Student: How does a binder grip a helical surface where greasy leucine, isoleucine and methionine side chains lie among charged and polar ones? That is the problem posed by this site on an Hpt domain protein from Bermanella.

The target sequence, possibly one domain of the protein, is: MSSIDQHQMSELKEIMEDDFQDLIDTYLRDTERKLSDIQQALDAGDSQKVGELAHSLKGASANICALPLSELCATLERQGKSNDLQSSPQILQSIQTEYQSVKTALNQL

The starting binder is a nanobody: QVQLQESGGGLVQAGGSLRLSCAASGNIKKFIEIGWYRQAPGKEREFVAGILILGTDYADSVKGRFTISRDNAKNTVYLQMNSLKPEDTAVYYCAAEDFFTGALYWGQGTQVTVSS

Structure prediction before any mutation:
């Protein structure tokens, strides 16, 4: 499955027009910060914060058509909401790996 | 800036329906994402449903029962709530986020009470 849905990406370009590159640039910058913040919240055992940050990254990733990354974030969000972080380090590792694929794909646009 | 006004809350019997409205005013752009959160007594505020730049998102607990929609001409976002349960009782807040700046705007909240 592609890290970026190309059909939705074409729709996004039409909607955003001149703002499209700013959307991509903002997503990349903000995601780098959010991944660091998620790691910190996870290290602190702060499941509420893990859930909130994961929710935010889920929405941002869907906005740039990164559906596999968005689904991984949905899983982490559910773990945060259920106050059960035992598998969260593994999910965060998967998120970081998938984000690198997304970043590569977005830079080739 | 963005200002939000909720309406449509009230008391309803379990199994019933309500429609919440969030009228947005001010500088509303295509990258302003608007959604609903709720907070029950003694619980933390939780996401309910949102309109993203592309598509919509729902909390698992409301999928299939709640529908979020938007009327761009009126700058109004609706939450149609069907098959209501007592656990849906909460104050419902409209929230807006500017994707580029991270600015976050909240409404005042509207009470929804679902009686058994």
């Amino acid at each position: 499955m592609s890290s970026i849905d190309q059909h939705q990406m074409s729709e996004l370009k039409e909607i955003m027009e001149d703002d499209f590159q700013d959307l991509i640039d903002t997503y990349l910058r903000d995601t780098e910060r959010k991944l660091s913040d998620i790691q910190q919240a996870l290290d602190a055992g702060d499941s509420q914060k893990v859930g909130e940050l994961a929710h935010s990254l889920k929405g941002a990733s869907a906005n740039i058509c990164a559906l596999p990354l968005s689904e991984l974030c949905a899983t982490l969000e559910r773990q945060g909401k259920s106050n059960d972080l035992q598998s969260s380090p593994q999910i965060l590792q998967s998120i970081q790996t998938e984000y690198q694929s997304v970043k590569t794909a977005l830079n080739q646009l | 800036q963005v200002q939000l006004q909720e309406s449509g809350g009230g008391l309803v019997q379990a199994g019933g329906s309500l429609r919440l409205s969030c009228a947005a005013s001010g500088n509303i752009k295509k990258f302003i994402e608007i959604g609903w959160y709720r907070q029950a007594p003694g619980k933390e505020r939780e996401f309910v449903a949102g309109i993203l730049i592309l598509g919509t998102d729902y909390a698992d607990s409301v999928k299939g029962r709640f529908t979020i929609s938007r009327d761009n001409a009126k700058n109004t976002v609706y939450l149609q709530m069907n098959s209501l349960k007592p656990e849906d009782t909460a104050v419902y807040y409209c929230a807006a986020e500017d994707f580029f700046t991270g600015a976050l705007y909240w409404g005042q909240g509207t009470q929804v009470t679902v009686s058994s």

Tutor: It has to cover nonpolar surface without stranding polar groups away from water or a partner. None of these binders has been made or tested, so all structures and binding effects are predictions. Numbering is sequential along each chain and follows no antibody scheme. Each trial edits the best design so far, called the reference.

Student: Trial 1 is Ile53Tyr in CDR2. The isoleucine rests against target Asn63 and makes a backbone hydrogen bond to it. What happens?

Tutor: The modelled interface deteriorates sharply. No reliable binding arrangement emerges, so contacts cannot explain why tyrosine fares badly in this sequence.

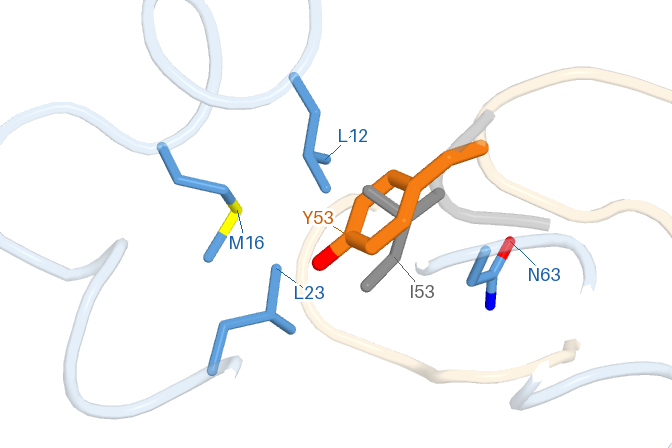
Ile53Tyr near target Leu12, Met16, Leu23 and Asn63, with the old side chain gray, the new one orange and target residues blue. Throughout, dashed lines are the polar contacts of just the one model drawn; the text counts only contacts that most of the models share.

Student: Trial 2 puts a charge beside that same target asparagine, with Ile53Asp.

Tutor: This is strongly disfavored by the calculation, which cannot place the binder with confidence. Removing water from a carboxylate may be costly here.

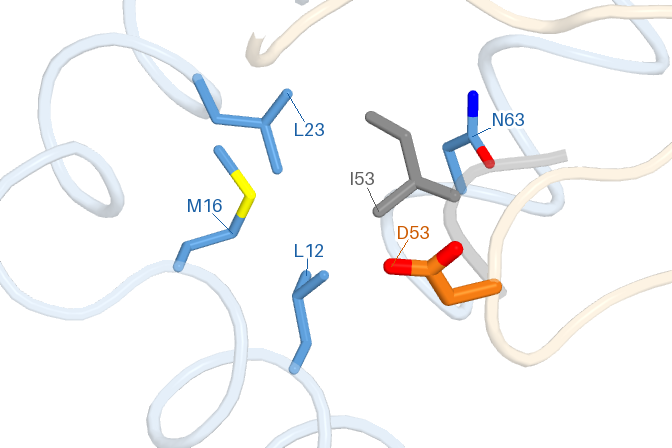
Ile53Asp laid onto the reference pose, near target Leu12, Met16, Leu23 and Asn63.

Student: Trial 3 is Ile32Ala in CDR1, where the isoleucine has no consistent target contact.

Tutor: The modelled interface improves, and Ala32 enters the reference. It makes a backbone hydrogen bond to target Asn63, while binder Phe100 loses contact with target Thr26. A smaller side chain may let the loop settle more comfortably.

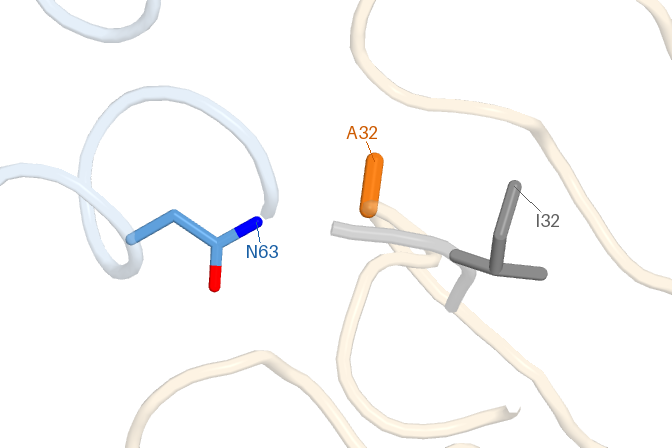
Ile32Ala beside target Asn63, with the old binder laid onto the new pose.

Student: Trial 4 is Lys30His/Leu54Tyr. Lys30 in CDR1 forms a salt bridge with target Asp19, and Leu54 in CDR2 lies against target Gln8, Glu11, Leu12 and Ile15.

Tutor: The pair is heavily disfavored, with no dependable complex predicted. Losing the salt bridge or crowding the helix could each contribute.

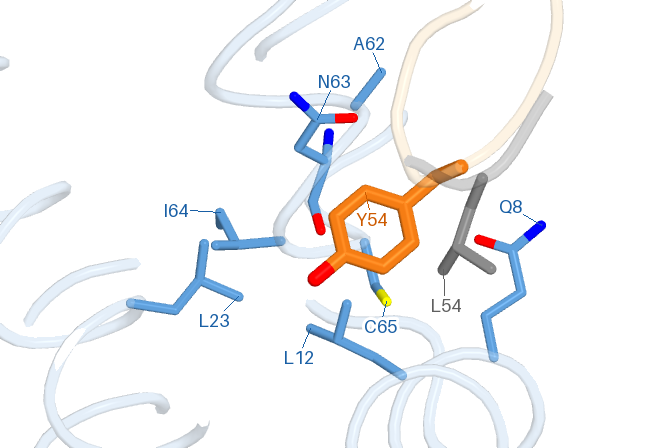
Leu54Tyr laid onto the reference pose, with target residues including Gln8, Leu12 and Asn63.

Student: What about trial 5, Ile53Trp/Leu54Pro? Ile53 touches target Asn63, and Leu54 covers the helix around target Leu12.

Tutor: A large deterioration follows, and the binder's placement is uncertain. Proline could distort the loop, or tryptophan could be too bulky, but the effects are not separated.

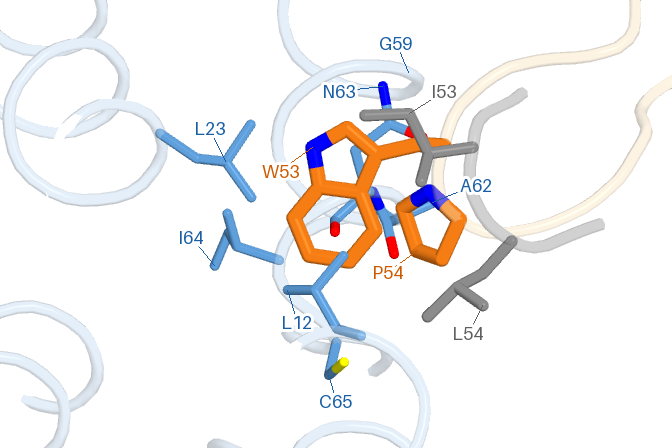
Ile53Trp/Leu54Pro laid onto the reference pose, with target residues including Leu12, Leu23 and Asn63.

Student: Trial 6 is Ala32Phe/Phe100Trp. Ala32 has its backbone bond to target Asn63, while Phe100 in CDR3 meets target Met16, Asp19 and Asp22.

Tutor: The calculation strongly disfavors this and finds no convincing arrangement. Both side chains grow, so crowding at either position is plausible.

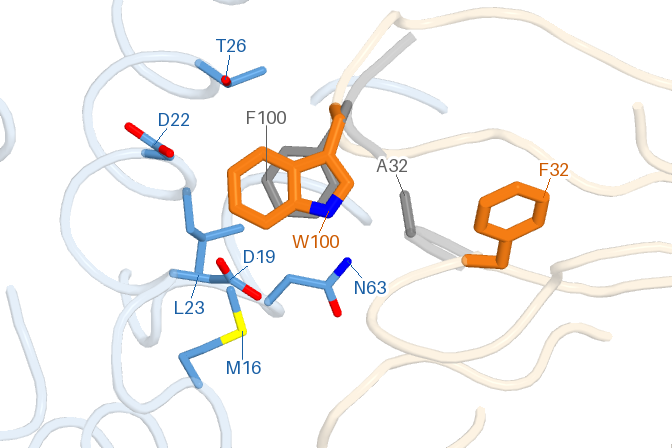
Ala32Phe/Phe100Trp with target Met16, Asp19, Asp22, Leu23, Thr26 and Asn63.

Student: Trial 7 is Leu52Ile/Phe99Tyr. Leu52 in CDR2 sits over target Gly59, and Phe99 in CDR3 against target Leu23 and Thr26.

Tutor: The modelled interface deteriorates. Ile52 still covers target Gly59. Tyr99 keeps the old contacts, adds target Tyr27 and hydrogen-bonds to the backbone of target Leu23. Elsewhere, binder Glu33 gains packing against target His55, and binder Asp57 comes near target Glu77. Repulsion between those last two, or the cost of burying a hydroxyl, might outweigh the gains.

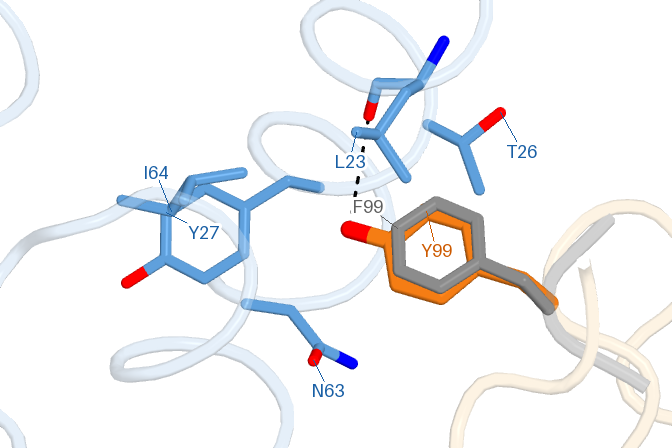
Phe99Tyr with target Leu23, Thr26, Tyr27, Asn63 and Ile64.

Student: Trial 8, Ala32Arg/Phe99Trp, changes the alanine bonded to target Asn63 and the ring on target Leu23 and Thr26.

Tutor: It is disfavored by the calculation. Arg32 retains the backbone bond, touches target Ser56, Gly59 and Ala60, and hydrogen-bonds to that serine's backbone. Trp99 meets target Leu23, Tyr27, Ala60, Asn63 and Ile64. However, binder Lys30 loses its salt bridge and binder Phe100 leaves target Met16, suggesting that the added bulk displaces neighbors.

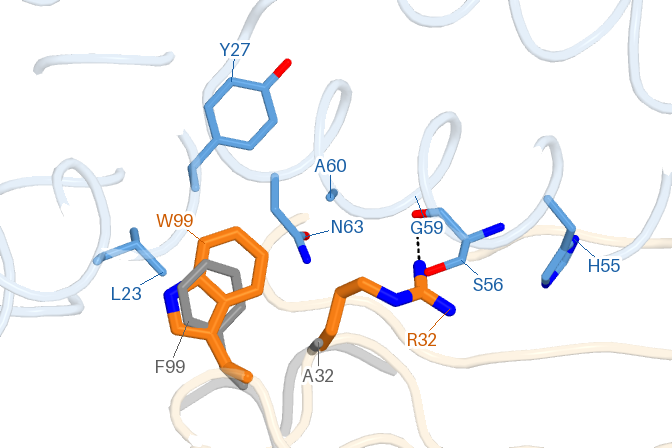
Ala32Arg/Phe99Trp with target residues including Leu23, Tyr27, Ser56 and Asn63.

Student: Trial 9 is Leu52Glu/Ile53Lys, at the residues facing target Gly59 and Asn63.

Tutor: The modelled interface deteriorates greatly, leaving no trustworthy pose. Charged side chains probably substitute poorly for nonpolar packing here, though neither edit can be singled out.

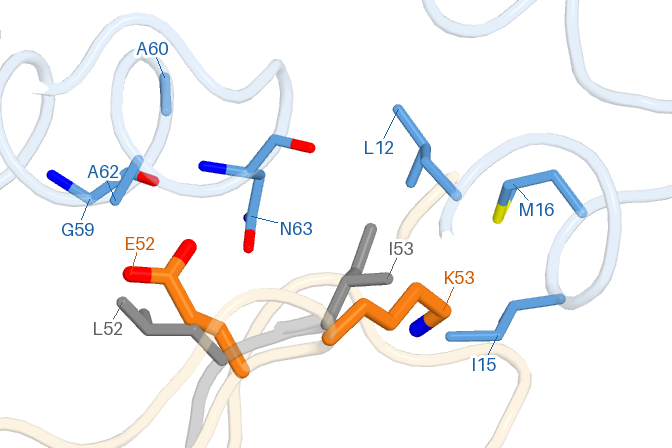
Leu52Glu/Ile53Lys laid onto the reference pose, with target residues including Leu12, Met16, Gly59 and Asn63.

Student: Trial 10 is Glu33Pro/Glu97Leu. In the reference, Glu33 in CDR1 hydrogen-bonds to target His55, and Glu97 in CDR3 just grazes target Ser56.

Tutor: This combination is strongly disfavored, and its docking is unresolved. Proline removes a hydrogen-bonding side chain and restricts the backbone, but the leucine may matter too.

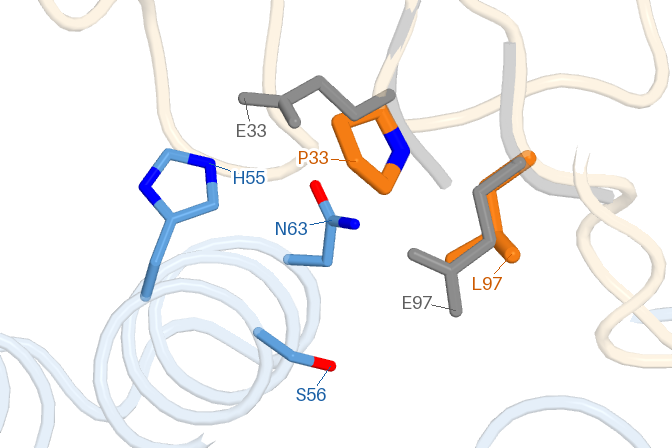
Glu33Pro/Glu97Leu laid onto the reference pose, near target His55, Ser56 and Asn63.

Student: Trial 11, Leu52Gly, removes the side chain over target Gly59. How does that fare?

Tutor: The modelled interface deteriorates severely, with no clear placement. A glycine leaves its helix surface exposed, and the binder's leucine may have the shape to cover it.

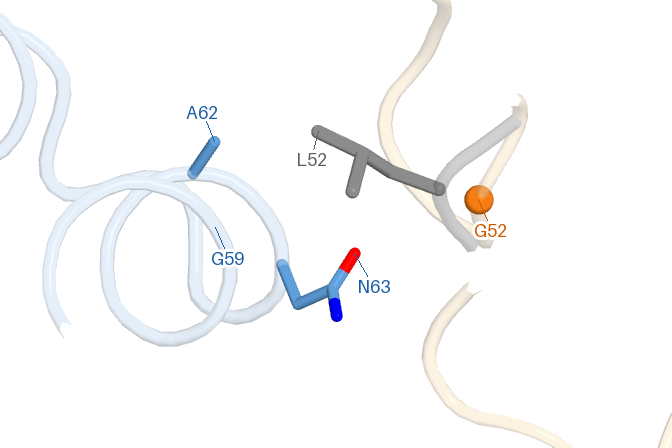
Leu52Gly laid onto the reference pose, near target Gly59, Ala62 and Asn63.

Student: Trial 12 is Glu33Leu, changing only the hydrogen-bond partner of target His55.

Tutor: The calculation disfavors it by a wide margin and settles on no reliable complex. Leucine's side chain cannot hydrogen-bond, which suggests that polar chemistry matters here.

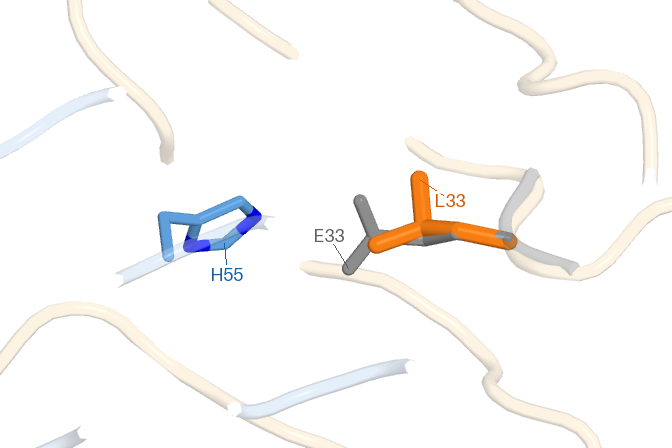
Glu33Leu beside target His55.

Student: Trial 13 takes Leu54Tyr alone, at the leucine against target Gln8, Glu11, Leu12 and Ile15.

Tutor: The deterioration is large, and the pose is uncertain. This edit could therefore account for trial 4 without Lys30His. The ring may not fit where leucine does.

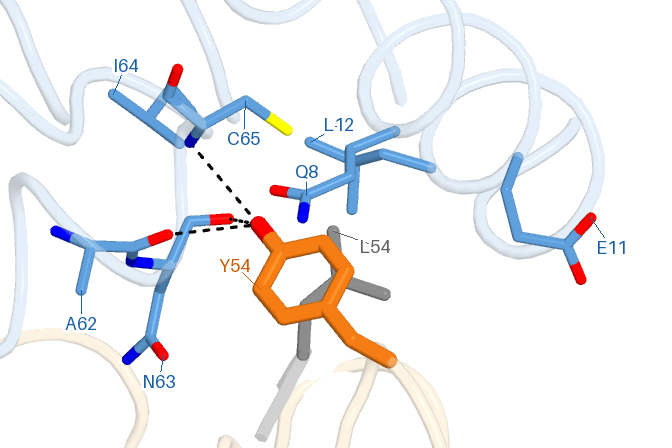
Leu54Tyr with target residues including Gln8, Glu11, Leu12 and Asn63.

Student: Trial 14 is Lys29Thr/Thr101Lys, in CDR1 and CDR3. Neither original residue touches the target consistently.

Tutor: The pair is favored by the calculation, and both edits join the reference. Neither new residue makes a lasting contact, but binder Lys30 now reaches target Met16, and binder Ile53 reaches target Leu23. An indirect shift of the loops is possible, with the credit undivided between the edits.

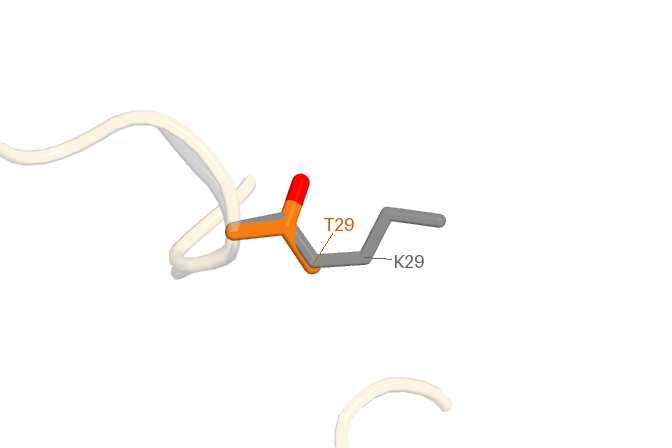
Lys29Thr, with no target residue close enough to be drawn.

Student: Trial 15 is Asp57Arg in CDR2. The aspartate forms a salt bridge with target Lys58.

Tutor: The modelled interface deteriorates sharply, and no credible arrangement remains. Reversing the charge probably turns attraction into repulsion.

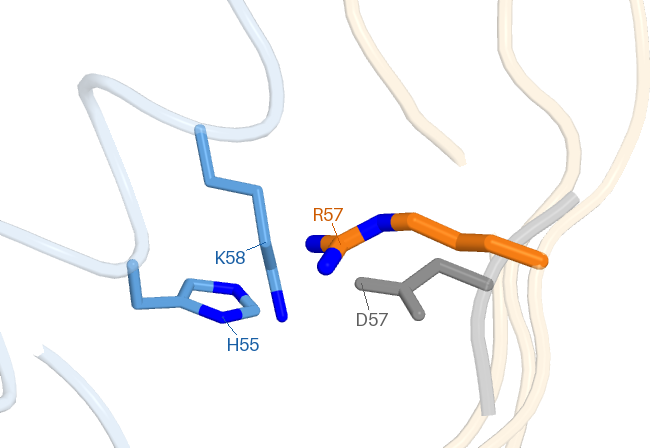
Asp57Arg near target His55 and Lys58.

Student: Trial 16, Ala32Ile, restores the starting residue where alanine has its backbone bond to target Asn63.

Tutor: The reversal is disfavored. Ile32 keeps that bond, so the bond alone cannot explain alanine's advantage. Binder Lys30 and Ile53 lose target Met16, and binder Phe100 loses target Asp19. Small size here seems to help other residues pack.

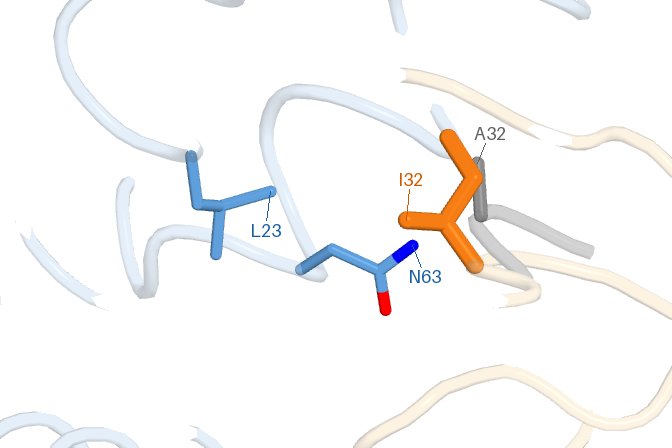
Ala32Ile near target Leu23 and Asn63.

Student: Trial 17 is Glu33Thr, a shorter polar residue replacing the partner of target His55.

Tutor: It is heavily disfavored, without a well-defined complex. Polarity alone appears insufficient, so glutamate's reach or charge may be needed.

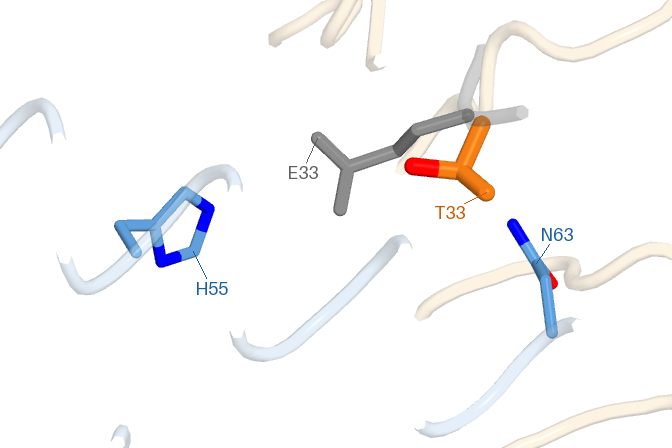
Glu33Thr near target His55 and Asn63.

Student: Trial 18 is Glu97Gly. This glutamate only brushes target Lys34 and Ser56.

Tutor: The modelled interface deteriorates greatly, and the binder has no secure placement. Such faint contacts do not explain it. Perhaps glutamate supports the shape of CDR3, which glycine would loosen.

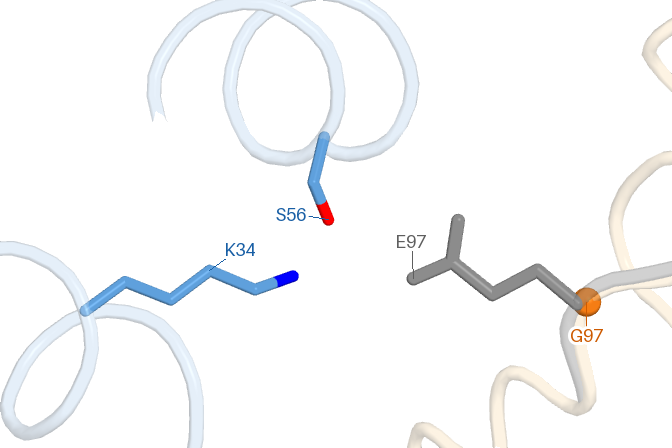
Glu97Gly laid onto the reference pose, near target Lys34 and Ser56.

Student: Trial 19 applies Ile53Tyr to the current reference. Ile53 now touches target Leu12, Ile15, Met16, Leu23 and Asn63, keeping its backbone bond to the asparagine.

Tutor: The modelled interface improves greatly, and this becomes the reference. Tyr53 retains those contacts except target Ile15, and binder Phe99 gains target Asp30. Binder Lys30 loses target Met16 and its salt bridge, while binder Leu52 leaves target Gly59. The same edit is strongly disfavored in trial 1, so its effect depends on the surrounding sequence. Some or all of the intervening edits may position the loops so that the ring fits the nonpolar patch.

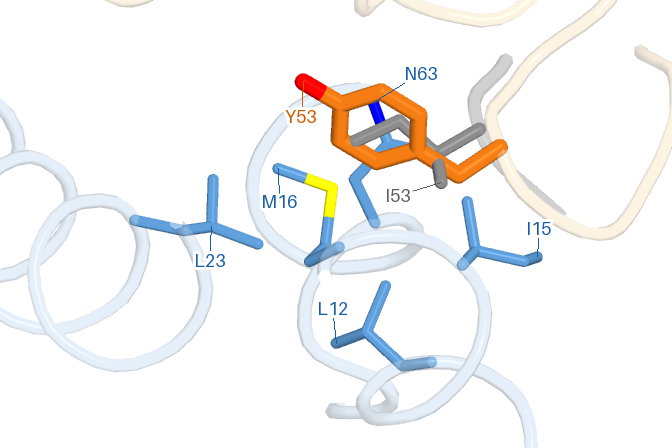
Ile53Tyr with target Leu12, Ile15, Met16, Leu23 and Asn63.

Student: Which design is best overall?

Tutor: The one carrying Lys29Thr/Ile32Ala/Ile53Tyr/Thr101Lys, which the calculation strongly favors over the start and places with confidence.

Its sequence is: QVQLQESGGGLVQAGGSLRLSCAASGNITKFAEIGWYRQAPGKEREFVAGILYLGTDYADSVKGRFTISRDNAKNTVYLQMNSLKPEDTAVYYCAAEDFFKGALYWGQGTQVTVSS

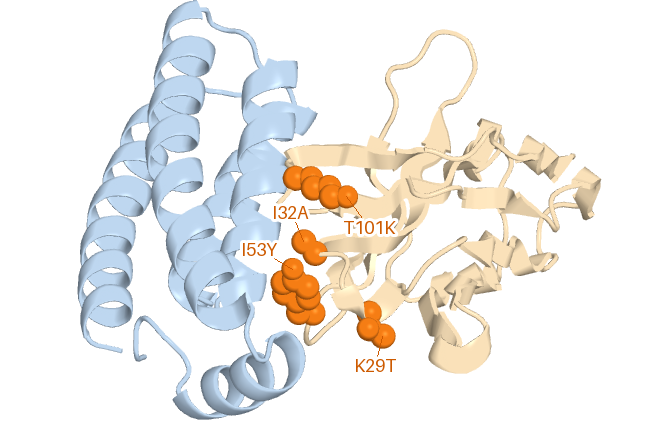
The whole final complex, with the target pale blue, the binder pale orange and side chains that differ from the start as orange spheres.

Student: What does this target want from a binder?

Tutor: The predictions favor nonpolar and aromatic cover for its helices. Binder Tyr53 lies on target Leu12, Met16 and Leu23, and binder Leu54 on target Leu12 and Ile15. Binder Phe99 covers the area around target Leu23 and Tyr27, and binder Phe100 meets target Met16, Asp22 and Leu23. Target Asn63 takes backbone hydrogen bonds from binder Ala32 and Tyr53, with binder Leu52 alongside. Binder Asp57 supplies a negative charge for target Lys58. Framework Glu44 and Phe47 meet target Gln48 and His55 respectively, though no trial probes them.

On the binder, the predictions also favor a small residue at 32 and glutamates at 33 and 97, even though neither glutamate is among the final contacts. They disfavor reversing the charge at 57, stripping the side chain at 52, aspartate at 53 and tyrosine at 54. Larger rings at 99 and 100 are disfavored too, but are tried only in paired edits. Tyrosine at 53 is favored only in the design that already carries Thr29, Ala32 and Lys101, so a ring for this patch has to be judged together with the loops around it.